# Designing an antibody Fv against a Spongiibacteraceae SET domain-containing protein

Target, a SET domain-containing protein from Spongiibacteraceae: MAKCYQVGKSEIHGKGLFARQDIAQGALLGICATRAVNEAGLHTLTMSDGSLVDVTCSLKYINHHKSLNVIYYDDFSVVALRNISAGEELLHDYGDEWP

Starting Fv, with heavy (H:) and light (L:) chains each numbered sequentially: VH: EVQLQQSGPELVKPGASVKMSCKASGYIFLLYDMHWVKQKPGQGLEWIGFIRTVIGVTKYNEKFKGKATLTSDKSSSTAYMELSSLTSKDSAVYYCARASRKSKALPYWGQGTTLTVSS VL: DVLMTQTPLSLPVSLGDQASISCRSSQSLLGSGGNYGLEWYLQKPGQSPKLLIYKASNRFSGVPDRFSGSGSGTDFTLKISRVEAEDLGVYYCFQSFQEPYTFGGGTKLEIK

Predicted starting complex, target first:
């Protein structure tokens, strides 16, 4: 099955990830390939226990924005927060430790 | 101004079921898991479980499997808990509480729903 | 299940005293990334619990700086540097490290 996203040029930041098709709210976009790391870098997720992982697959290109439409979870899954139209940039919010 | 408004008190007979609600406002409902906690009168707190509202997946404390059922409705931003086969041991105040995205702490709580099970 | 043991069960104080509440877990609450899955809540009579401290030592938004959390491994402490009337109630520790999440038995902070 082809992935429902693709890498492209972002108006927000360098490369970005874009929906190739309409994506329904609650859909699983994918599971991140990751590598444990000791220091935060450009594509690092902070897990709930404080551990750091780099995303090593194309899901690393999801840019930060407060108008987020996807969520990363501790099991490395990426899930659609709302319906996402084909061509829309996929966005997440690193956020502060608290909302 | 995160708010969790729980349904009113319930007085029910043993053997019945009850479904209580927790209506969320002031935040994006699907972004956060909703937890449920039991407090018997004059006693401590027990974690019941949570629902991951974005996808409807649930996790339960084994003690409450078969007793509690967690659901949610994204269109009304409301989480529900149904308690079945009620006995006097189920008489308690029940809270909903919203988790943080970054930790498993519970920063926001509803006001509680009092359940009284009496013959 | 992780057992959470709070002491004392009751802590009588005078206003302005320092108060110290202990919480011990049956296993370490340290995550592999260095955070502790340990929270403190205050429940005043007739109210729902309110989050005070998360990750053992971080004050939640709006919590006065007279509250501080400390500890490591299995031993944790909540301190109140100068008790005020609005601090009275029951304090609970909570481990959020391992399911099922569990609360301590509570410590009632009350006037002598």

All structures and binding outcomes here are computer predictions, not measurements.

## Round 1: H:R52->K and H:A105->P

What happens with lysine in CDR-H2 and proline in CDR-H3?

Result: The variant is a far poorer predicted binder than the starting design, which remains the current lead. H:R52 originally rests against target Y73, and H:A105 against target W98. The variant cannot be placed reliably on the target. Lysine lacks arginine's flat, ring-stacking group and proline restricts the backbone, so either could be responsible.

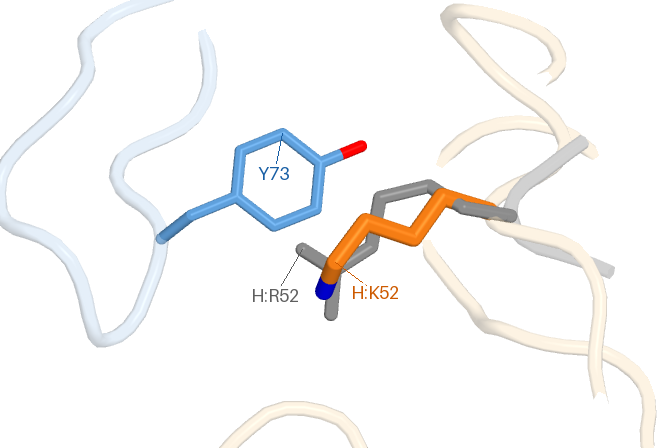
H:R52->K beside target Y73, with the old side chain gray, the new one orange and the target blue. The close-ups each come from a single predicted structure, whose polar contacts are dashed; the discussion ignores those that don't recur across predictions.

## Round 2: H:Y32->H and H:S103->T

How does the Fv fare with histidine in CDR-H1 and threonine in CDR-H3?

Result: It is a poorer predicted binder. In the current lead, H:Y32 has no stable target partner and H:S103 only grazes target S48 and W98. The variant's docking is uncertain, and these sparse contacts do not explain the decline.

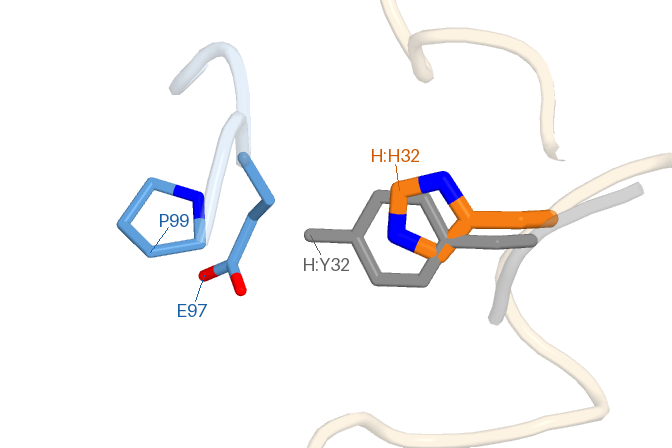
H:Y32->H with target E97 and P99.

## Round 3: H:Y32->S and L:Y54->N

What if tyrosines in CDR-H1 and the light framework become small polar residues?

Result: A much poorer predicted binder emerges. L:Y54 lies against target W98 in the current lead, whereas the variant has no dependable binding position. Losing that aromatic pairing is a plausible cause, though its effect cannot be separated from that of H:Y32->S.

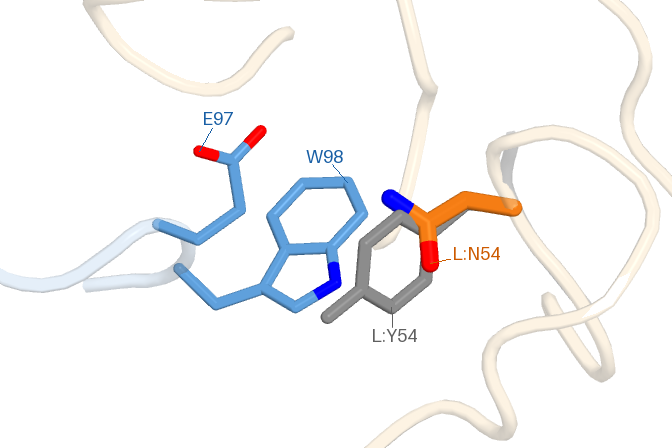
L:Y54->N near target E97 and W98, with the variant overlaid on the earlier pose.

## Round 4: L:G31->V

Does a branched side chain at this CDR-L1 glycine matter?

Result: Yes, valine makes a far poorer predicted binder. L:G31 merely brushes target D49, yet no trustworthy complex is found once it is replaced. The loop may need glycine's small size or the backbone angles it allows.

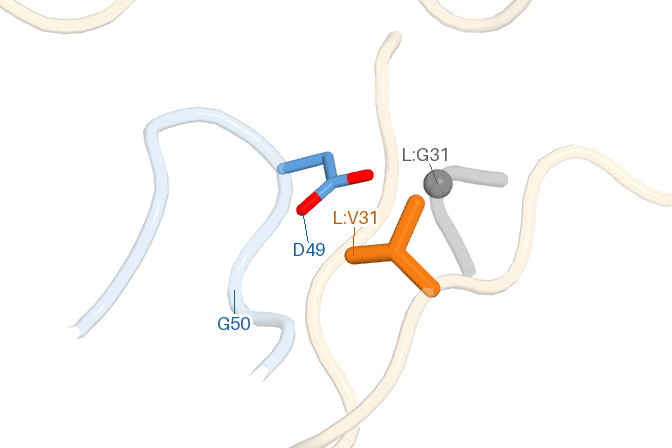
L:G31->V beside target D49 and G50.

## Round 5: H:K102->P

What follows when proline replaces this CDR-H3 lysine?

Result: This is a far better predicted binder, and it becomes the current lead. H:K102's hydrogen bond to the backbone of target Y94 gives way to proline packing against target T46 and M47. Target D96 gains a salt bridge with H:R98, plus a hydrogen bond and packing from H:Y32. Meanwhile, L:N35 loses its backbone hydrogen bond and packing with target D49. Proline probably stiffens CDR-H3 in a shape that helps the heavy chain engage target D96.

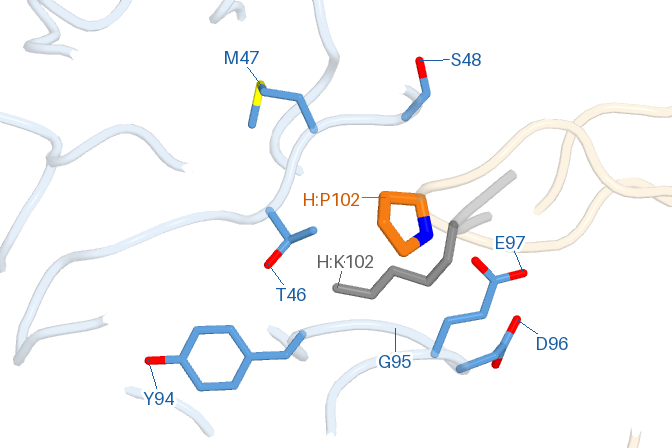
H:K102->P among target T46, M47, Y94 and D96.

## Round 6: H:Y32->K

How does lysine compare with tyrosine at this CDR-H1 position?

Result: Lysine yields a much poorer predicted binder. The hydrogen bond and packing with target D96 disappear, leaving H:K32 in faint contact with target E97. H:R101 shifts from target G95 to I71, H:P102 leaves target T46, and H:K74 adds packing on target Q25. A flexible positive chain apparently cannot substitute for the ring and hydroxyl, even beside acidic residues.

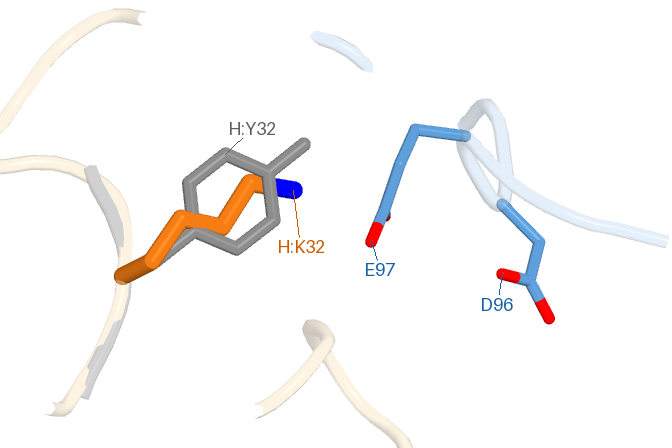
H:Y32->K with target D96 and E97.

## Round 7: H:D33->N and H:S103->N

What is the effect of asparagines in both CDR-H1 and CDR-H3?

Result: Together they give a far poorer predicted binder. H:N33 skims target Y73 as the aspartate does, and H:N103 still hydrogen-bonds to target E97. Salt bridges appear from H:R52 to target D75 and from H:K104 to target D74, while L:N35 loses its packing on target G50. These changes do not account for so large a drop.

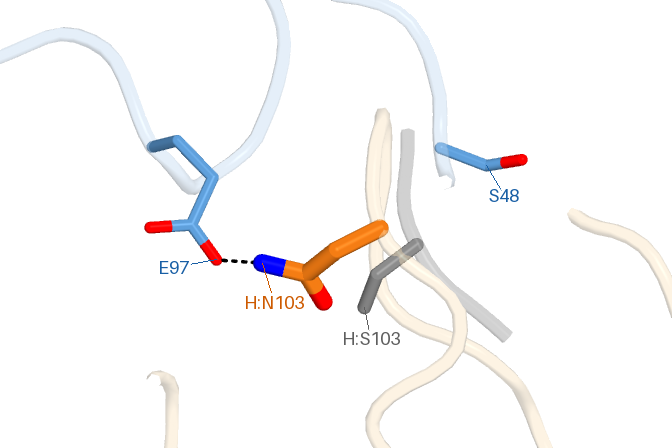
H:S103->N with target S48 and E97.

## Round 8: H:I28->D

What if this hydrophobic CDR-H1 residue turns acidic?

Result: The Fv is a better predicted binder, so H:D28 joins H:P102 in the current lead. Isoleucine's packing against target L81 is exchanged for a salt bridge with the neighboring target R82. Complementing that positive charge seems to be worth more than the nonpolar contact.

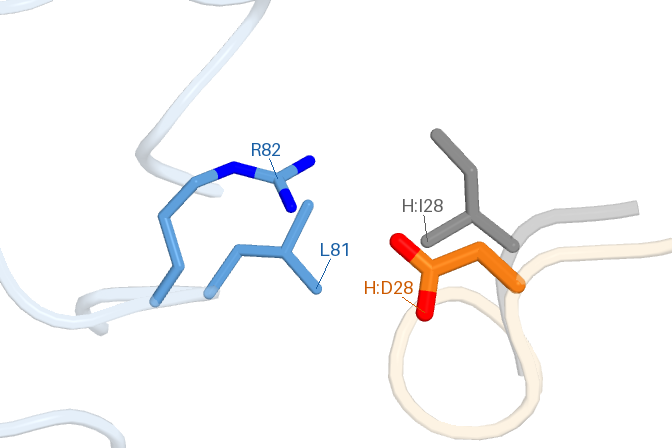
H:I28->D beside target L81 and R82.

## Round 9: L:N35->Y

Does an aromatic ring at this CDR-L1 site change anything?

Result: The variant is a comparable predicted binder and is not kept. Tyrosine sits against target G50 just as asparagine does, so the larger side chain finds no new partner. The salt bridge between H:R101 and target D93 is lost with little apparent net cost.

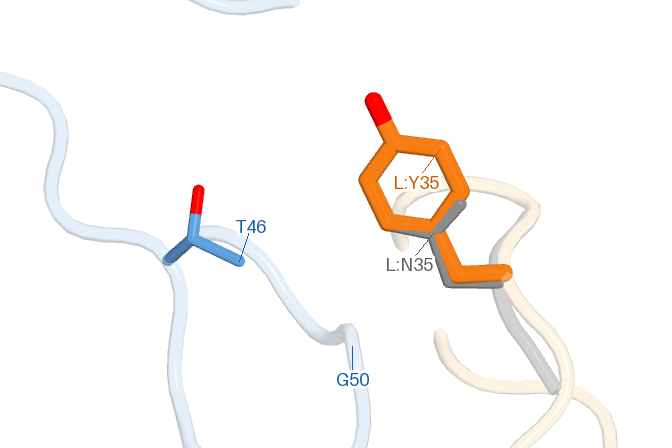
L:N35->Y near target T46 and G50.

## Round 10: H:L30->K and H:Y32->L

How does CDR-H1 respond to lysine and leucine together?

Result: The pair produces a far poorer predicted binder. In the current lead, H:L30 leans on target Q25 and H:Y32 holds target D96, but the variant's placement is too uncertain to assign contacts. Leucine cannot supply tyrosine's hydrogen bond, which may contribute, although the lysine could also be costly.

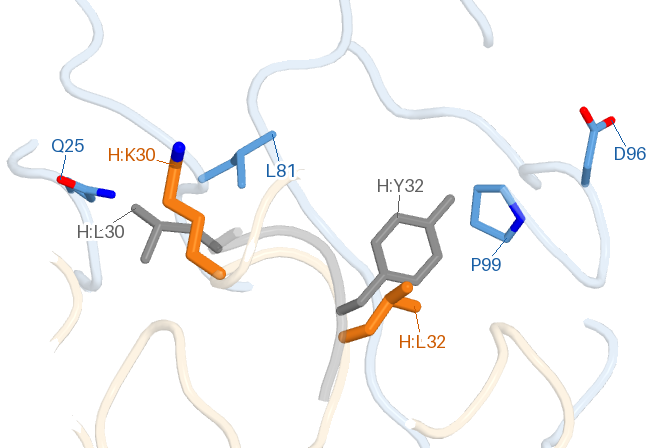
H:L30->K and H:Y32->L with target Q25, L81, D96 and P99.

## Round 11: H:Y32->R

What does arginine do in place of this CDR-H1 tyrosine?

Result: It makes the Fv a much poorer predicted binder. A salt bridge to target D96 replaces tyrosine's hydrogen bond and packing. H:L31 loses target I71, while H:R101 gives up its salt bridge with target D93 and reaches target I71 and the Y72 backbone. L:S32 also picks up target S51. The rearrangement suggests that tyrosine's fit matters more than pairing charges here.

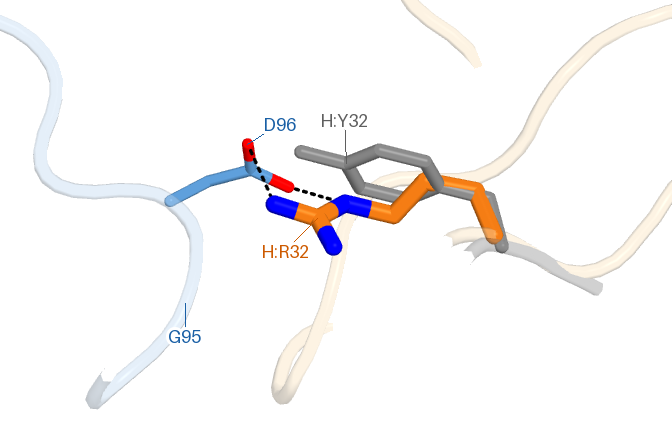
H:Y32->R beside target G95 and D96.

## Round 12: H:D28->N

What happens when this CDR-H1 aspartate becomes its neutral amide?

Result: Asparagine gives a poorer predicted binder. The salt bridge with target R82 vanishes, leaving only a glancing contact with target L81. Since the two side chains are almost the same size, the missing charge is the likely cause.

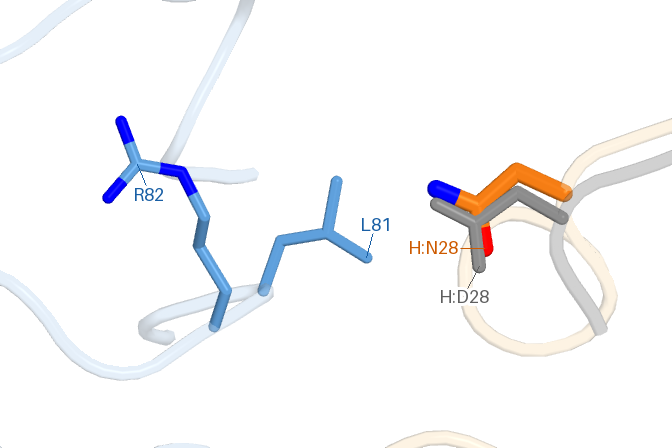
H:D28->N with target L81 and R82.

## Round 13: H:L30->R

How does a long, basic side chain fare at this CDR-H1 leucine?

Result: Compared with the current lead, this is a far poorer predicted binder. Leucine rests on target Q25, whereas arginine lies against target L81 and hydrogen-bonds to its backbone. H:D28 loses its salt bridge to target R82, and H:V54 loses both its backbone hydrogen bond to target Q25 and its packing on target V79. The new contacts seem to displace more useful ones.

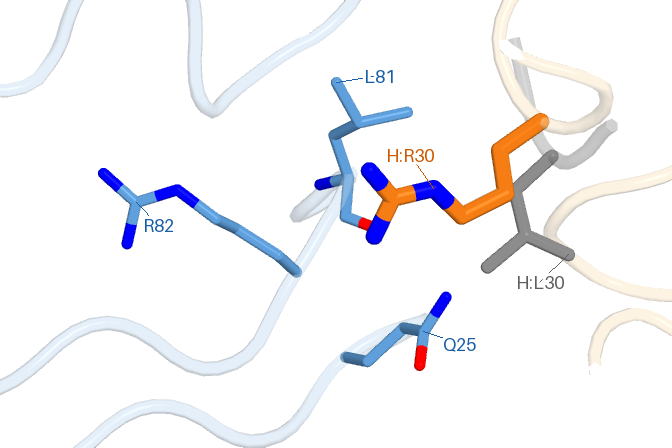
H:L30->R among target Q25, L81 and R82.

## Round 14: L:G33->D

What if this CDR-L1 glycine acquires an acidic side chain?

Result: The outcome is a much poorer predicted binder. Glycine lightly touches target G50 and S51, but aspartate holds no lasting contact. Packing is also lost between H:K104 and target S48 and between L:N35 and target G50. Added bulk, or repulsion from nearby target D49, may push the loop away.

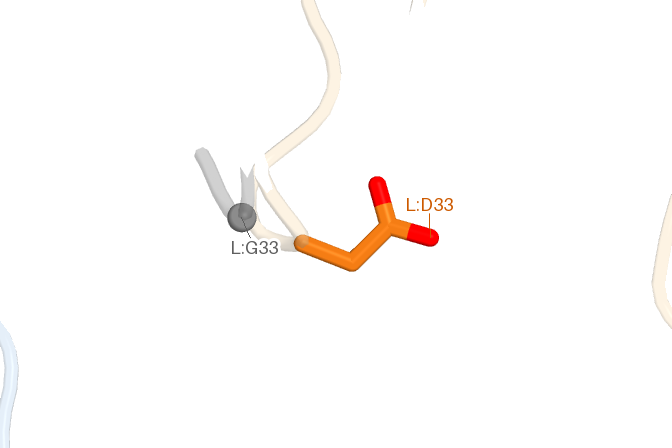
L:G33->D with the old binder overlaid on the new pose and no target residue near enough to draw.

## Round 15: H:D28->E

Does the length of this CDR-H1 acid matter?

Result: Glutamate gives about as good a predicted binder, and the current lead keeps aspartate. H:E28 settles against target L81 instead of bridging to target R82. Taken with the asparagine result, this suggests that negative charge helps even without a direct salt bridge, or that the added packing compensates.

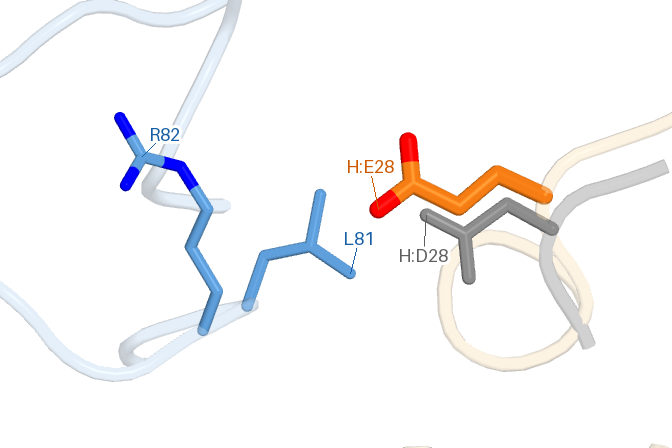
H:D28->E beside target L81 and R82.

## Round 16: H:T58->A

What comes of trimming this CDR-H2 threonine to alanine?

Result: The Fv is neither a better nor a poorer predicted binder, and threonine stays. Neither residue makes sustained contact with the target, which probably explains the indifference.

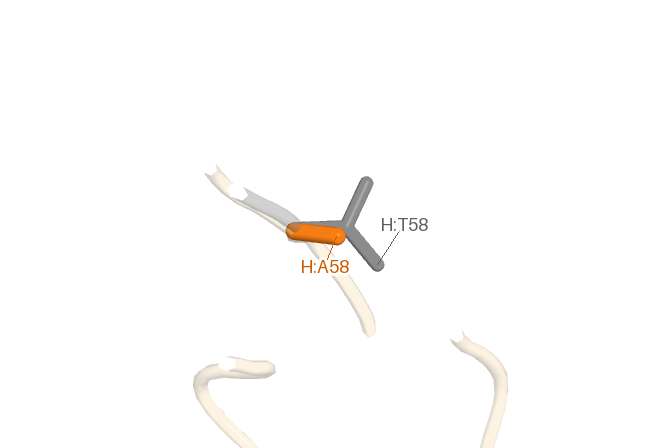
H:T58->A, with no target residue close enough to show.

## Round 17: H:S103->G

What is the effect of removing this CDR-H3 side chain?

Result: Glycine leaves a poorer predicted binder. Serine's hydrogen bond to target E97 is gone, and H:G103 only brushes target S48. The lost bond, greater loop flexibility or both may be responsible.

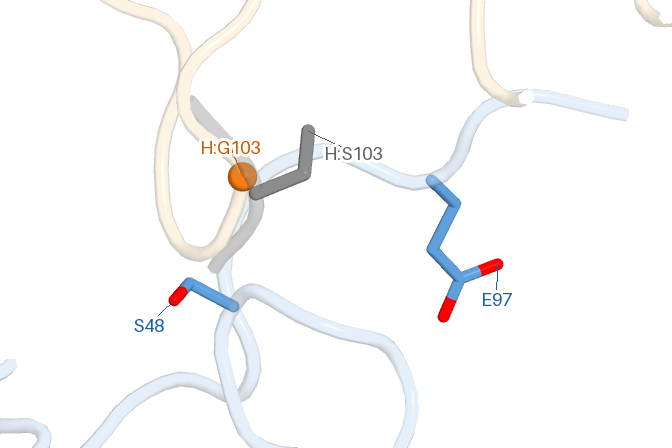
H:S103->G with target S48 and E97.

## Round 18: H:I55->D and L:N35->T

How do aspartate in CDR-H2 and threonine in CDR-L1 fare together?

Result: They make a better predicted binder, which becomes the current lead. H:I55 lies against target G26, whereas H:D55 meets target V79. The packing of L:N35 on target G50 fades to a light touch with threonine. H:R52 gains a salt bridge to target D75 and a hydrogen bond to target S77, and L:S32 bonds to the backbone of target V37. These indirect gains may explain the improvement, but neither replacement can be credited alone.

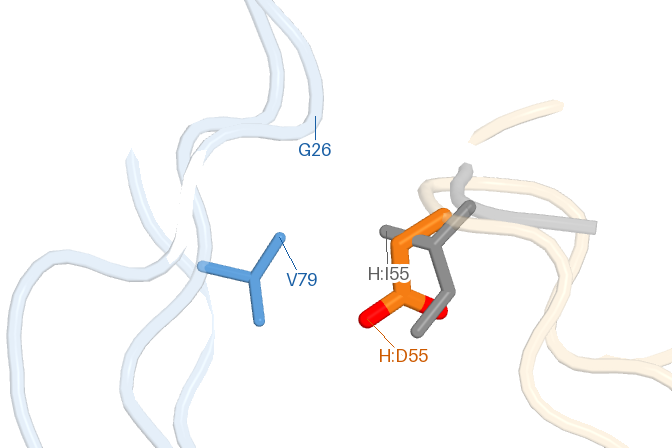
H:I55->D with target G26 and V79.

## The best design

The overall best carries H:I28->D, H:I55->D, H:K102->P and L:N35->T. It is a far better predicted binder than the starting Fv, and its interface is modelled with confidence.

Final sequence: VH: EVQLQQSGPELVKPGASVKMSCKASGYDFLLYDMHWVKQKPGQGLEWIGFIRTVDGVTKYNEKFKGKATLTSDKSSSTAYMELSSLTSKDSAVYYCARASRPSKALPYWGQGTTLTVSS VL: DVLMTQTPLSLPVSLGDQASISCRSSQSLLGSGGTYGLEWYLQKPGQSPKLLIYKASNRFSGVPDRFSGSGSGTDFTLKISRVEAEDLGVYYCFQSFQEPYTFGGGTKLEIK

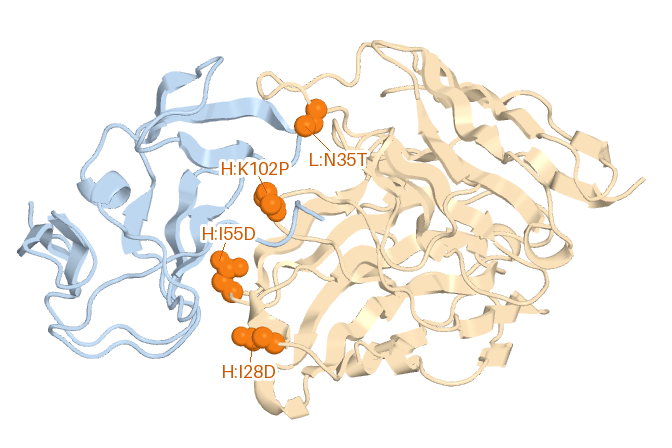
The whole final complex, with the target pale blue, the binder pale orange and side chains that differ from the start as orange spheres.

## What this target wants from a binder

The predictions favor a firm hold on the target's acidic loop from D93 to E97. H:Y32 and H:R98 engage target D96, H:R101 bonds to target D93 and D96, and H:S103 and L:K55 meet target E97. The rigid H:P102 brings the largest gain, probably by shaping CDR-H3.

Alongside this polar network, they favor nonpolar H:L31 and H:V54 over target I71, Y73, V79 and L81, with leucine at H:30 against target Q25. An acid at H:28 suits the region around target R82, and H:R52 reaches target Y73, D75 and S77. H:D55 and L:T35 are favored as a pair, and glycines at L:31 and L:33 suit the turn around target D49 and G50.

The predictions argue against enlarging those glycines, neutralizing H:D28, stripping the side chain from H:S103, or placing long basic residues at H:30 or H:32. A new salt bridge or hydrogen bond does not ensure a better predicted binder, particularly when neighboring contacts are lost.